Fitting a nanobody to a Tistrella TusA family sulfurtransferase

How can one protein surface satisfy charged groups, oily side chains and exposed backbone at once? That is the problem posed by this site on a TusA family sulfurtransferase from Tistrella, where a helix bearing glutamates and an arginine lies beside strands rich in nonpolar residues. The binder is a nanobody (VHH) of 114 residues. All structures and effects here come from computation, with no experimental measurement behind them.

Target sequence: MKPSADRFLDVTHDVCPMTFVKTKLMIGKMSGGQIGEVRLKAGEPLENVPRSVVELGHQIVDLSAETDTPDVWRLTFRIAGG

Starting nanobody: QVQLVESGGGLVQAEGSLRLSCLVSGDGVDLFIMGWYRQAPGKQREFVARIVGDTLISYADSVRGRFTISKDNSKKTLYLQMGSLQPEDTAVYYCRLEGSRGYWGQGTQVTVSS

Numbering runs sequentially along each chain and follows no antibody scheme. Target residues are called such, and all others belong to the nanobody.

At the start, CDR1 pairs D30 with target R51, rests F32 on target P50 and R51, and sets I33 against target L46 and L63. In CDR2, R50, V52 and L56 meet the target's strands. In CDR3, E98 lies against target L46 and W73, while G99 and S100 meet the target's G43, E44 and E47. Each mutant is made from the running best and compared with it.

1. Q: What happens when CDR2 receives R50Y and L56I together? A: The mutant ranks far worse. In the starting design, R50 hydrogen-bonds to the backbone of target L63 and lies against target W73, while L56 covers target I60, V61 and D62. The mutant cannot be placed on the target with confidence, so its contacts are unknown. Tyrosine may be unable to replace arginine's long, flexible hydrogen-bond donor, but either mutation could be responsible.

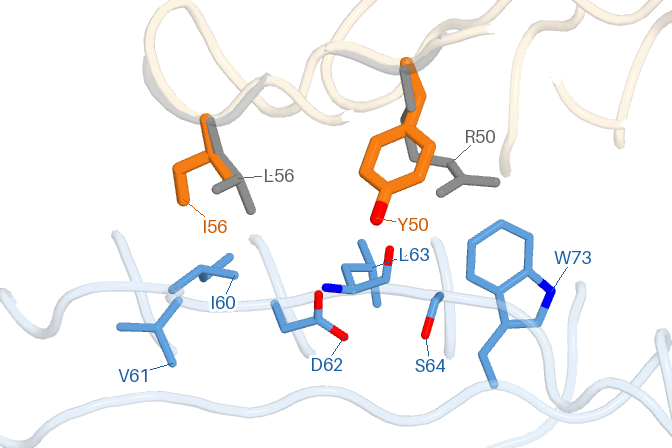
R50Y and L56I laid onto the earlier pose near target I60 to S64 and W73, with old side chains gray, new ones orange and target residues blue. These views use one predicted model apiece and draw its polar contacts as dashes; the discussion ignores those that don't recur across predictions.

2. Q: How does reversing a charge with R50E affect the design? A: Predicted binding is much weaker. The nanobody adopts a different pose, in which E50 hydrogen-bonds to target H13 and forms a salt bridge with target K22. A carboxylate cannot donate a hydrogen bond to the backbone of target L63 as arginine does, which plausibly explains the move. The starting design remains the running best.

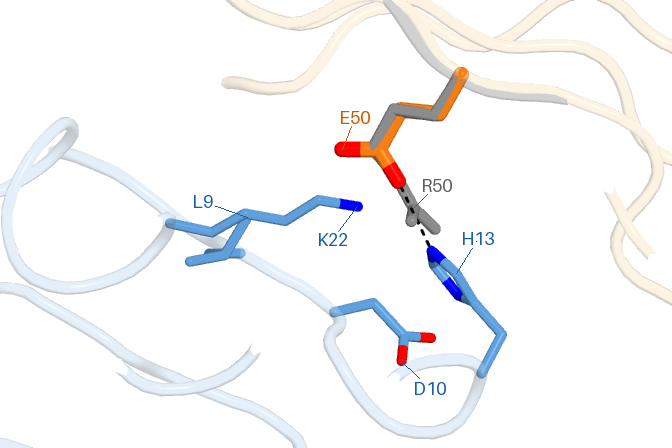
R50E with the old binder laid onto the new pose, near target L9, D10, H13 and K22.

3. Q: What comes of replacing two serines, with S58L in CDR2 and S100R in CDR3? A: The predicted effect is positive, and both mutations enter the running best. S100 already hydrogen-bonds to target E47. R100 keeps the bond made through its backbone, lies along target E44 and E47, and forms salt bridges with both. L58 just grazes target V61, D62 and L63, where serine has no lasting contact. Charge pairing on this acidic patch seems the likelier contributor, although the two mutations are not separated.

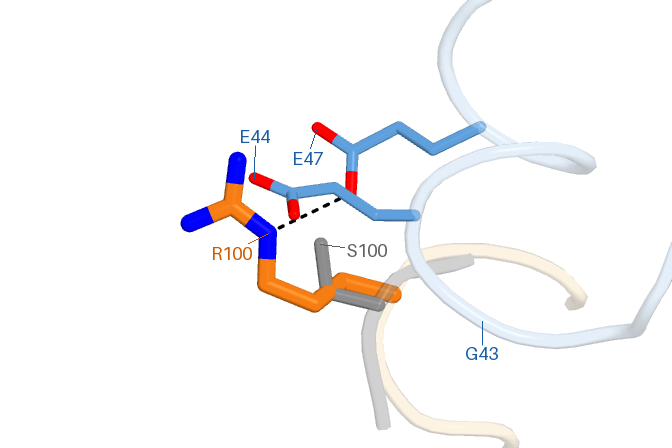
S100R beside target G43, E44 and E47.

4. Q: How does CDR3 fare with two tyrosines, E98Y and R100Y? A: It yields a mutant that ranks far worse. Y98 keeps the glutamate's contact with target W73 and adds target L46, but I33 loses its own contact with that leucine. Y100 still touches target E44 and keeps the backbone hydrogen bond to target E47, yet a neutral ring cannot form salt bridges. Lost charge pairing and crowding around target L46 may both contribute.

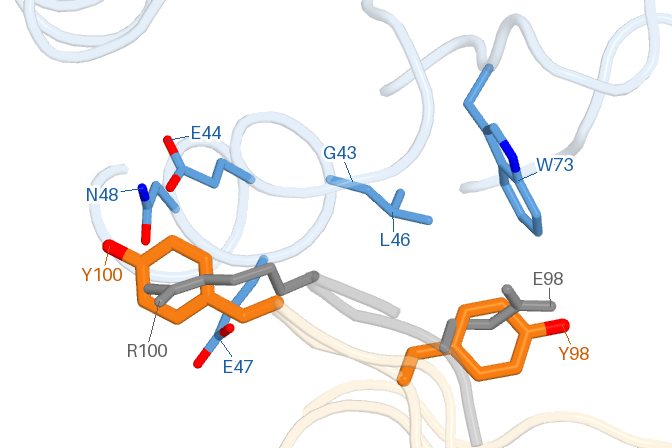
E98Y and R100Y among target G43, E44, L46, E47, N48 and W73.

5. Q: What is the result of F32H in CDR1 combined with L56F in CDR2? A: Predicted binding is weaker, and the pose changes. H32 leaves the phenylalanine's place on target P50 and R51 to touch target G43 and hydrogen-bond to its backbone. F56 now occupies that helical surface, meeting target E47, P50 and R51 as well as I60. The patch may favor a nonpolar ring, though this pair cannot show which mutation drives the shift.

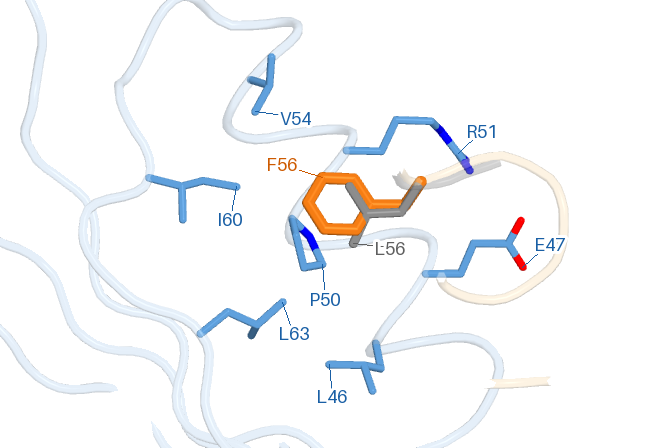
L56F with the old binder laid onto the new pose, near target E47, P50, R51, V54 and I60.

6. Q: What do the neighboring mutations G99S and R100S do in CDR3? A: Their predicted effect is strongly negative. G99 makes a backbone-to-backbone hydrogen bond with target G43, whereas S99 rests against target E47. S100 touches target G43 and hydrogen-bonds to target E47, but the arginine's salt bridges are gone. The loop gives up both a positive charge and glycine's backbone freedom, and either loss could matter.

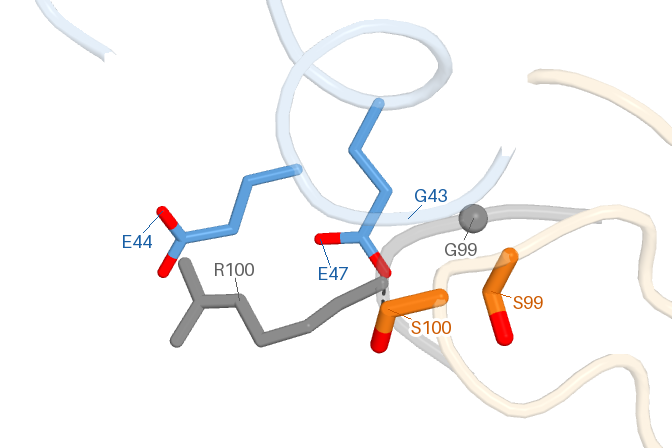
G99S and R100S beside target G43, E44 and E47.

7. Q: Where does the combination of I33S and L56P rank? A: It ranks far worse, and no reliable pose emerges. I33 normally lies against target L46 and L63, a nonpolar pair that a small, polar serine would cover poorly. Proline replaces the leucine on target I60 to D62 and also restricts the CDR2 backbone. Both are reasonable suspects, but there are no new contacts to judge them by.

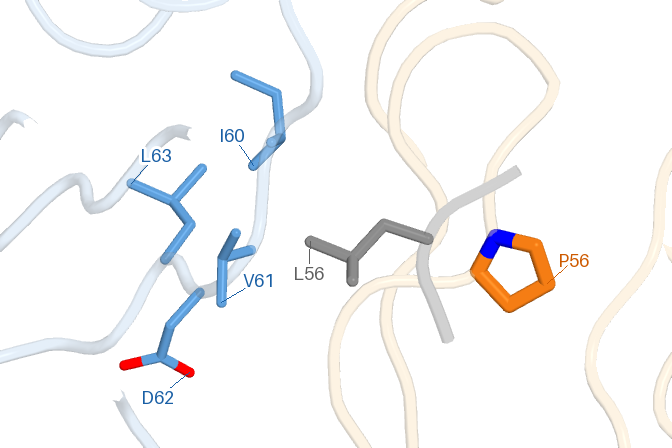
L56P beside target I60, V61, D62 and L63.

8. Q: What does L56Y do by itself? A: Predicted binding is weaker. Tyrosine keeps the leucine's contacts with target I60, V61 and D62 and adds a hydrogen bond to that aspartate. Over in CDR3, however, R100 loses its packing and salt bridge with target E44 and its backbone hydrogen bond to target E47. The larger ring may nudge the whole nanobody, so that a local gain costs more elsewhere.

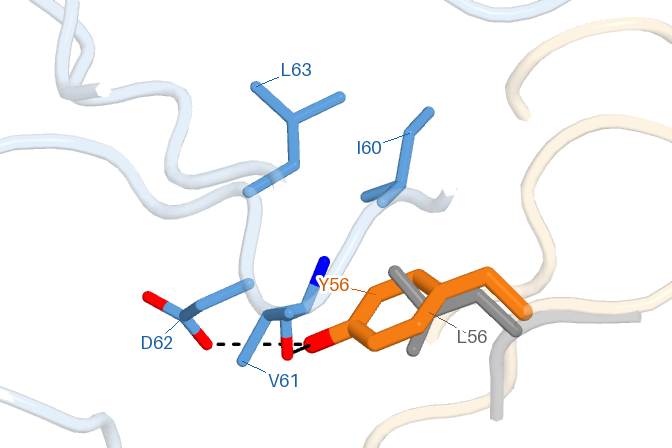
L56Y beside target I60, V61, D62 and L63.

9. Q: How does I33W paired with L56V turn out? A: The predicted effect is strongly negative, and the mutant has no dependable placement on the target. Tryptophan is much bulkier than the isoleucine that fits against target L46 and L63, so it may hold the surfaces apart. Valine shortens the side chain facing target I60 to D62 and branches closer to the backbone. Their separate effects are unknown.

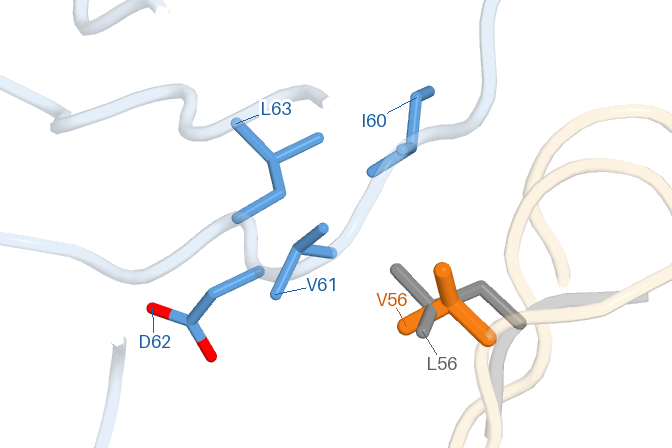
L56V beside target I60, V61, D62 and L63.

10. Q: What follows from making R50I and L58W in CDR2? A: The mutant ranks far worse and sits in a different pose. I50 touches target K22, and W58, in place of leucine's glancing contact with the strand, lies on target M18, V21 and L25. Isoleucine has no side-chain donor for the backbone of target L63. That loss may release the original site, while the tryptophan may favor the other nonpolar patch.

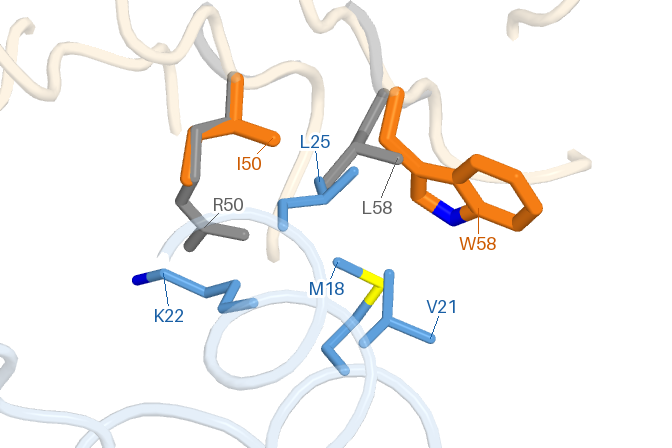
R50I and L58W with the old binder laid onto the new pose, near target M18, V21, K22 and L25.

11. Q: What is the effect of trimming a CDR2 side chain with L56A? A: Predicted binding is stronger, and this mutant becomes the running best. Alanine keeps the contact with target I60 and gives up target V61 and D62, while nearby L58 now settles against that aspartate. Removing bulk apparently lets CDR2 sit more comfortably along the strand. A residue that touches less can still make for a better predicted fit.

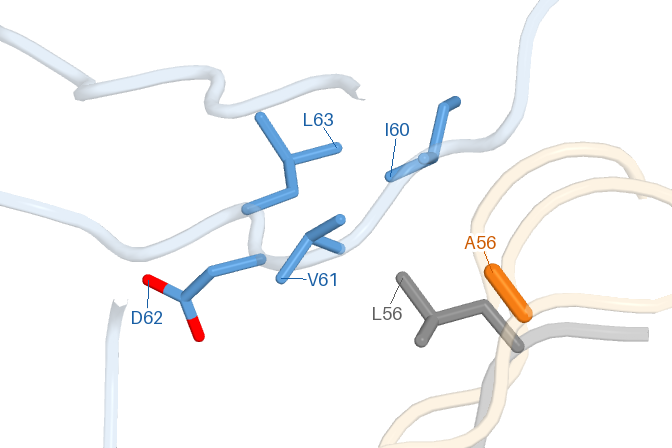
L56A beside target I60, V61, D62 and L63.

12. Q: How does the design respond to A56F together with G99V? A: Predicted binding is much weaker. F56 extends from target I60 across V61 and D62, but L58 loses target D62 and L63. V99 presses on target E47, where glycine only brushes target G43, L46 and E47, and R100 no longer packs against target E44. Each larger side chain seems to displace a neighbor, though the cost cannot be divided between them.

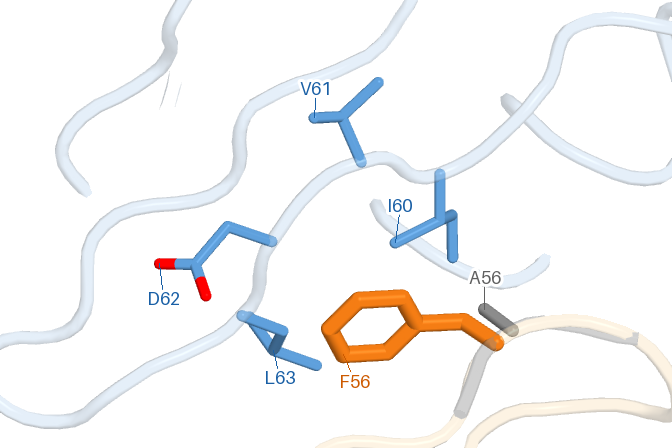
A56F beside target I60, V61, D62 and L63.

13. Q: What does G99S do without an accompanying mutation? A: The mutant ranks worse. Serine sits against target E47, replacing glycine's light contacts, and R100 loses its salt bridge with target E44. Even a small side chain here may shift CDR3 enough to disturb the adjacent charge pair. This also suggests that G99S bears part of the loss in mutant 6.

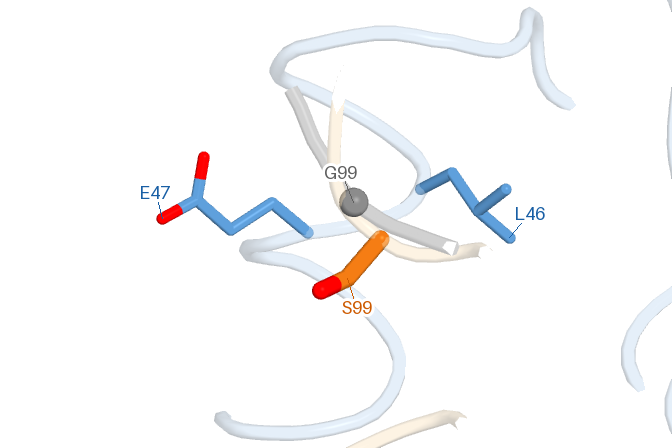
G99S beside target L46 and E47.

14. Q: How does A56I compare with the running best? A: Its predicted effect is negative. Isoleucine touches target I60 just as alanine does and gains no new partner, while V52 loses contact with target L63. As with tyrosine at this position, extra bulk appears to disturb contacts elsewhere, so A56 stays.

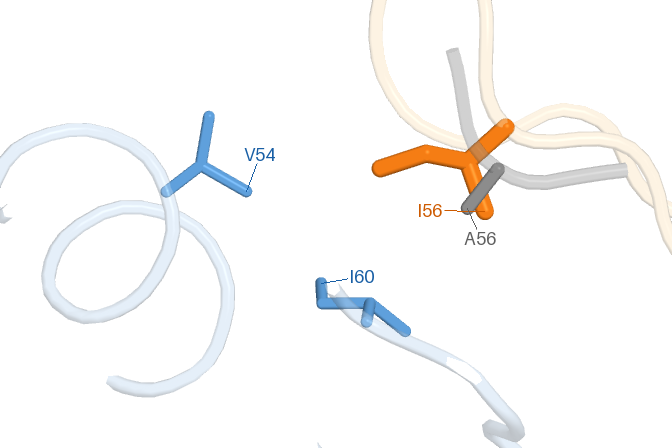
A56I beside target V54 and I60.

15. Q: What happens when R50L is the only mutation? A: The mutant ranks far worse, with no trustworthy pose. Leucine could in principle offer a nonpolar surface to target W73, but its side chain cannot hydrogen-bond to the backbone of target L63. Together with the glutamate, tyrosine and isoleucine mutants, this suggests that the site depends on arginine's combination of reach and hydrogen-bond donation.

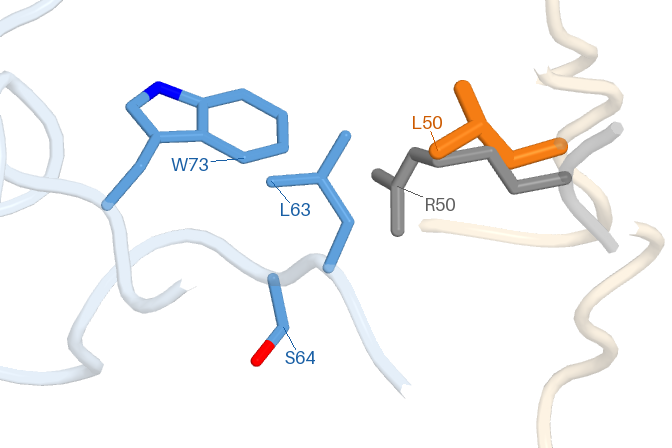
R50L beside target L63, S64 and W73.

16. Q: How does CDR3 respond to G99N? A: Predicted binding is much weaker. Asparagine makes only faint contact with target E47, where glycine brushes target G43 and L46 as well. That small difference does not explain so large a drop. Limited room or a need for glycine's flexibility would fit this result and those with serine and valine.

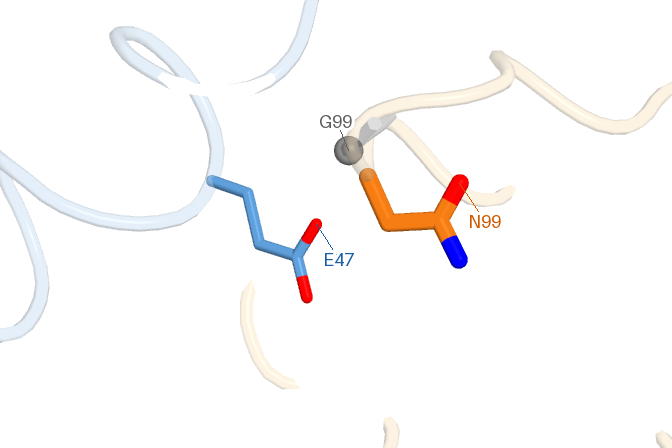
G99N beside target E47.

17. Q: What do two leucines, F32L in CDR1 and E98L in CDR3, bring about? A: The predicted effect is strongly negative, and the complex cannot be modelled with confidence. The pair removes the flat ring lying on target P50 and R51 and the glutamate resting on target W73. Leucine may match neither shape, and it also removes a charge at position 98. Neither mutation can be singled out.

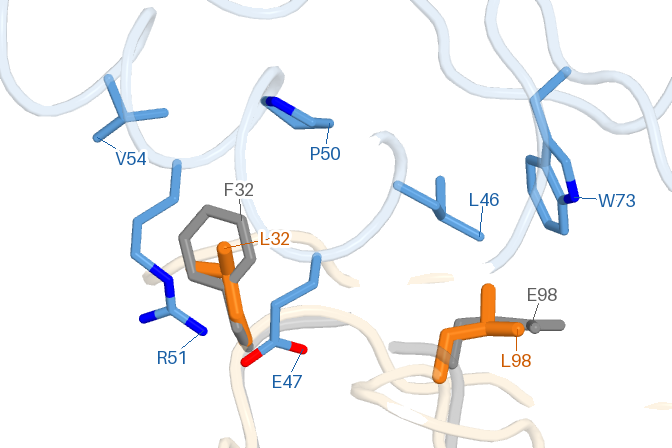
F32L and E98L laid onto the earlier pose, near target L46, E47, P50, R51, V54 and W73.

18. Q: What results from M34A in CDR1 together with R100K in CDR3? A: The mutant ranks better, and both mutations are kept. Lysine preserves the arginine's packing and salt bridge with target E44 and the backbone hydrogen bond to target E47, and it adds packing against the latter. L58 loses contact with target L63. Position 34 has no lasting target contact before or after, so any effect there is presumably indirect. The gain could come from either mutation.

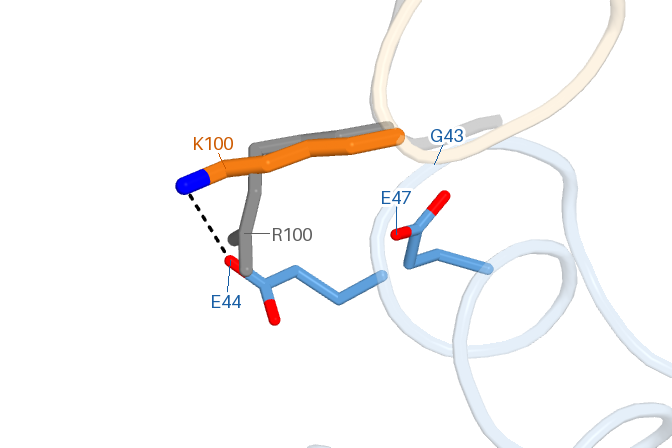
R100K beside target G43, E44 and E47.

The best design overall is mutant 18. It carries M34A, L56A, S58L and S100K relative to the start, ranks far better than that design, and has a confidently predicted interface.

Final nanobody: QVQLVESGGGLVQAEGSLRLSCLVSGDGVDLFIAGWYRQAPGKQREFVARIVGDTAILYADSVRGRFTISKDNSKKTLYLQMGSLQPEDTAVYYCRLEGKRGYWGQGTQVTVSS

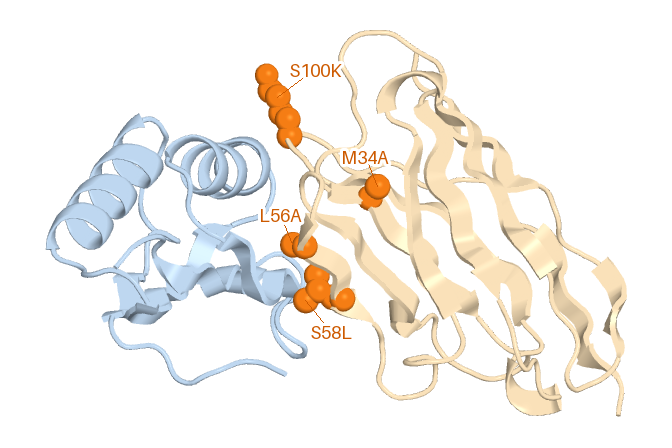
The whole final complex, with the target pale blue, the binder pale orange and the side chains that differ from the start as orange spheres.

What does this target want from a binder? Along its strands, the predictions favor arginine at position 50, bonded to the backbone of target L63 and lying on target W73. They also favor a small residue at 56, where alanine meets target I60 and leaves room for V52 on target I60 and L63 and for L58 on target D62. At the target's acidic patch, they favor glycine at 99 followed by a long, positive side chain at 100 that pairs with target E44, although the evidence for 100 comes only from double mutants.

The predicted interface also rests on D30 paired with target R51, the ring of F32 on target P50, R51 and V54, I33 on target L46 and L63, and E98 on target W73. D30 and V52 are never varied, and 32, 33 and 98 change only in paired mutants, so keeping them is prudent but their exact requirements remain open. The predictions argue against replacing R50, adding bulk at 56, putting a side chain at 99 or removing the charge at 100. A new contact deserves particular suspicion when it costs an established one elsewhere.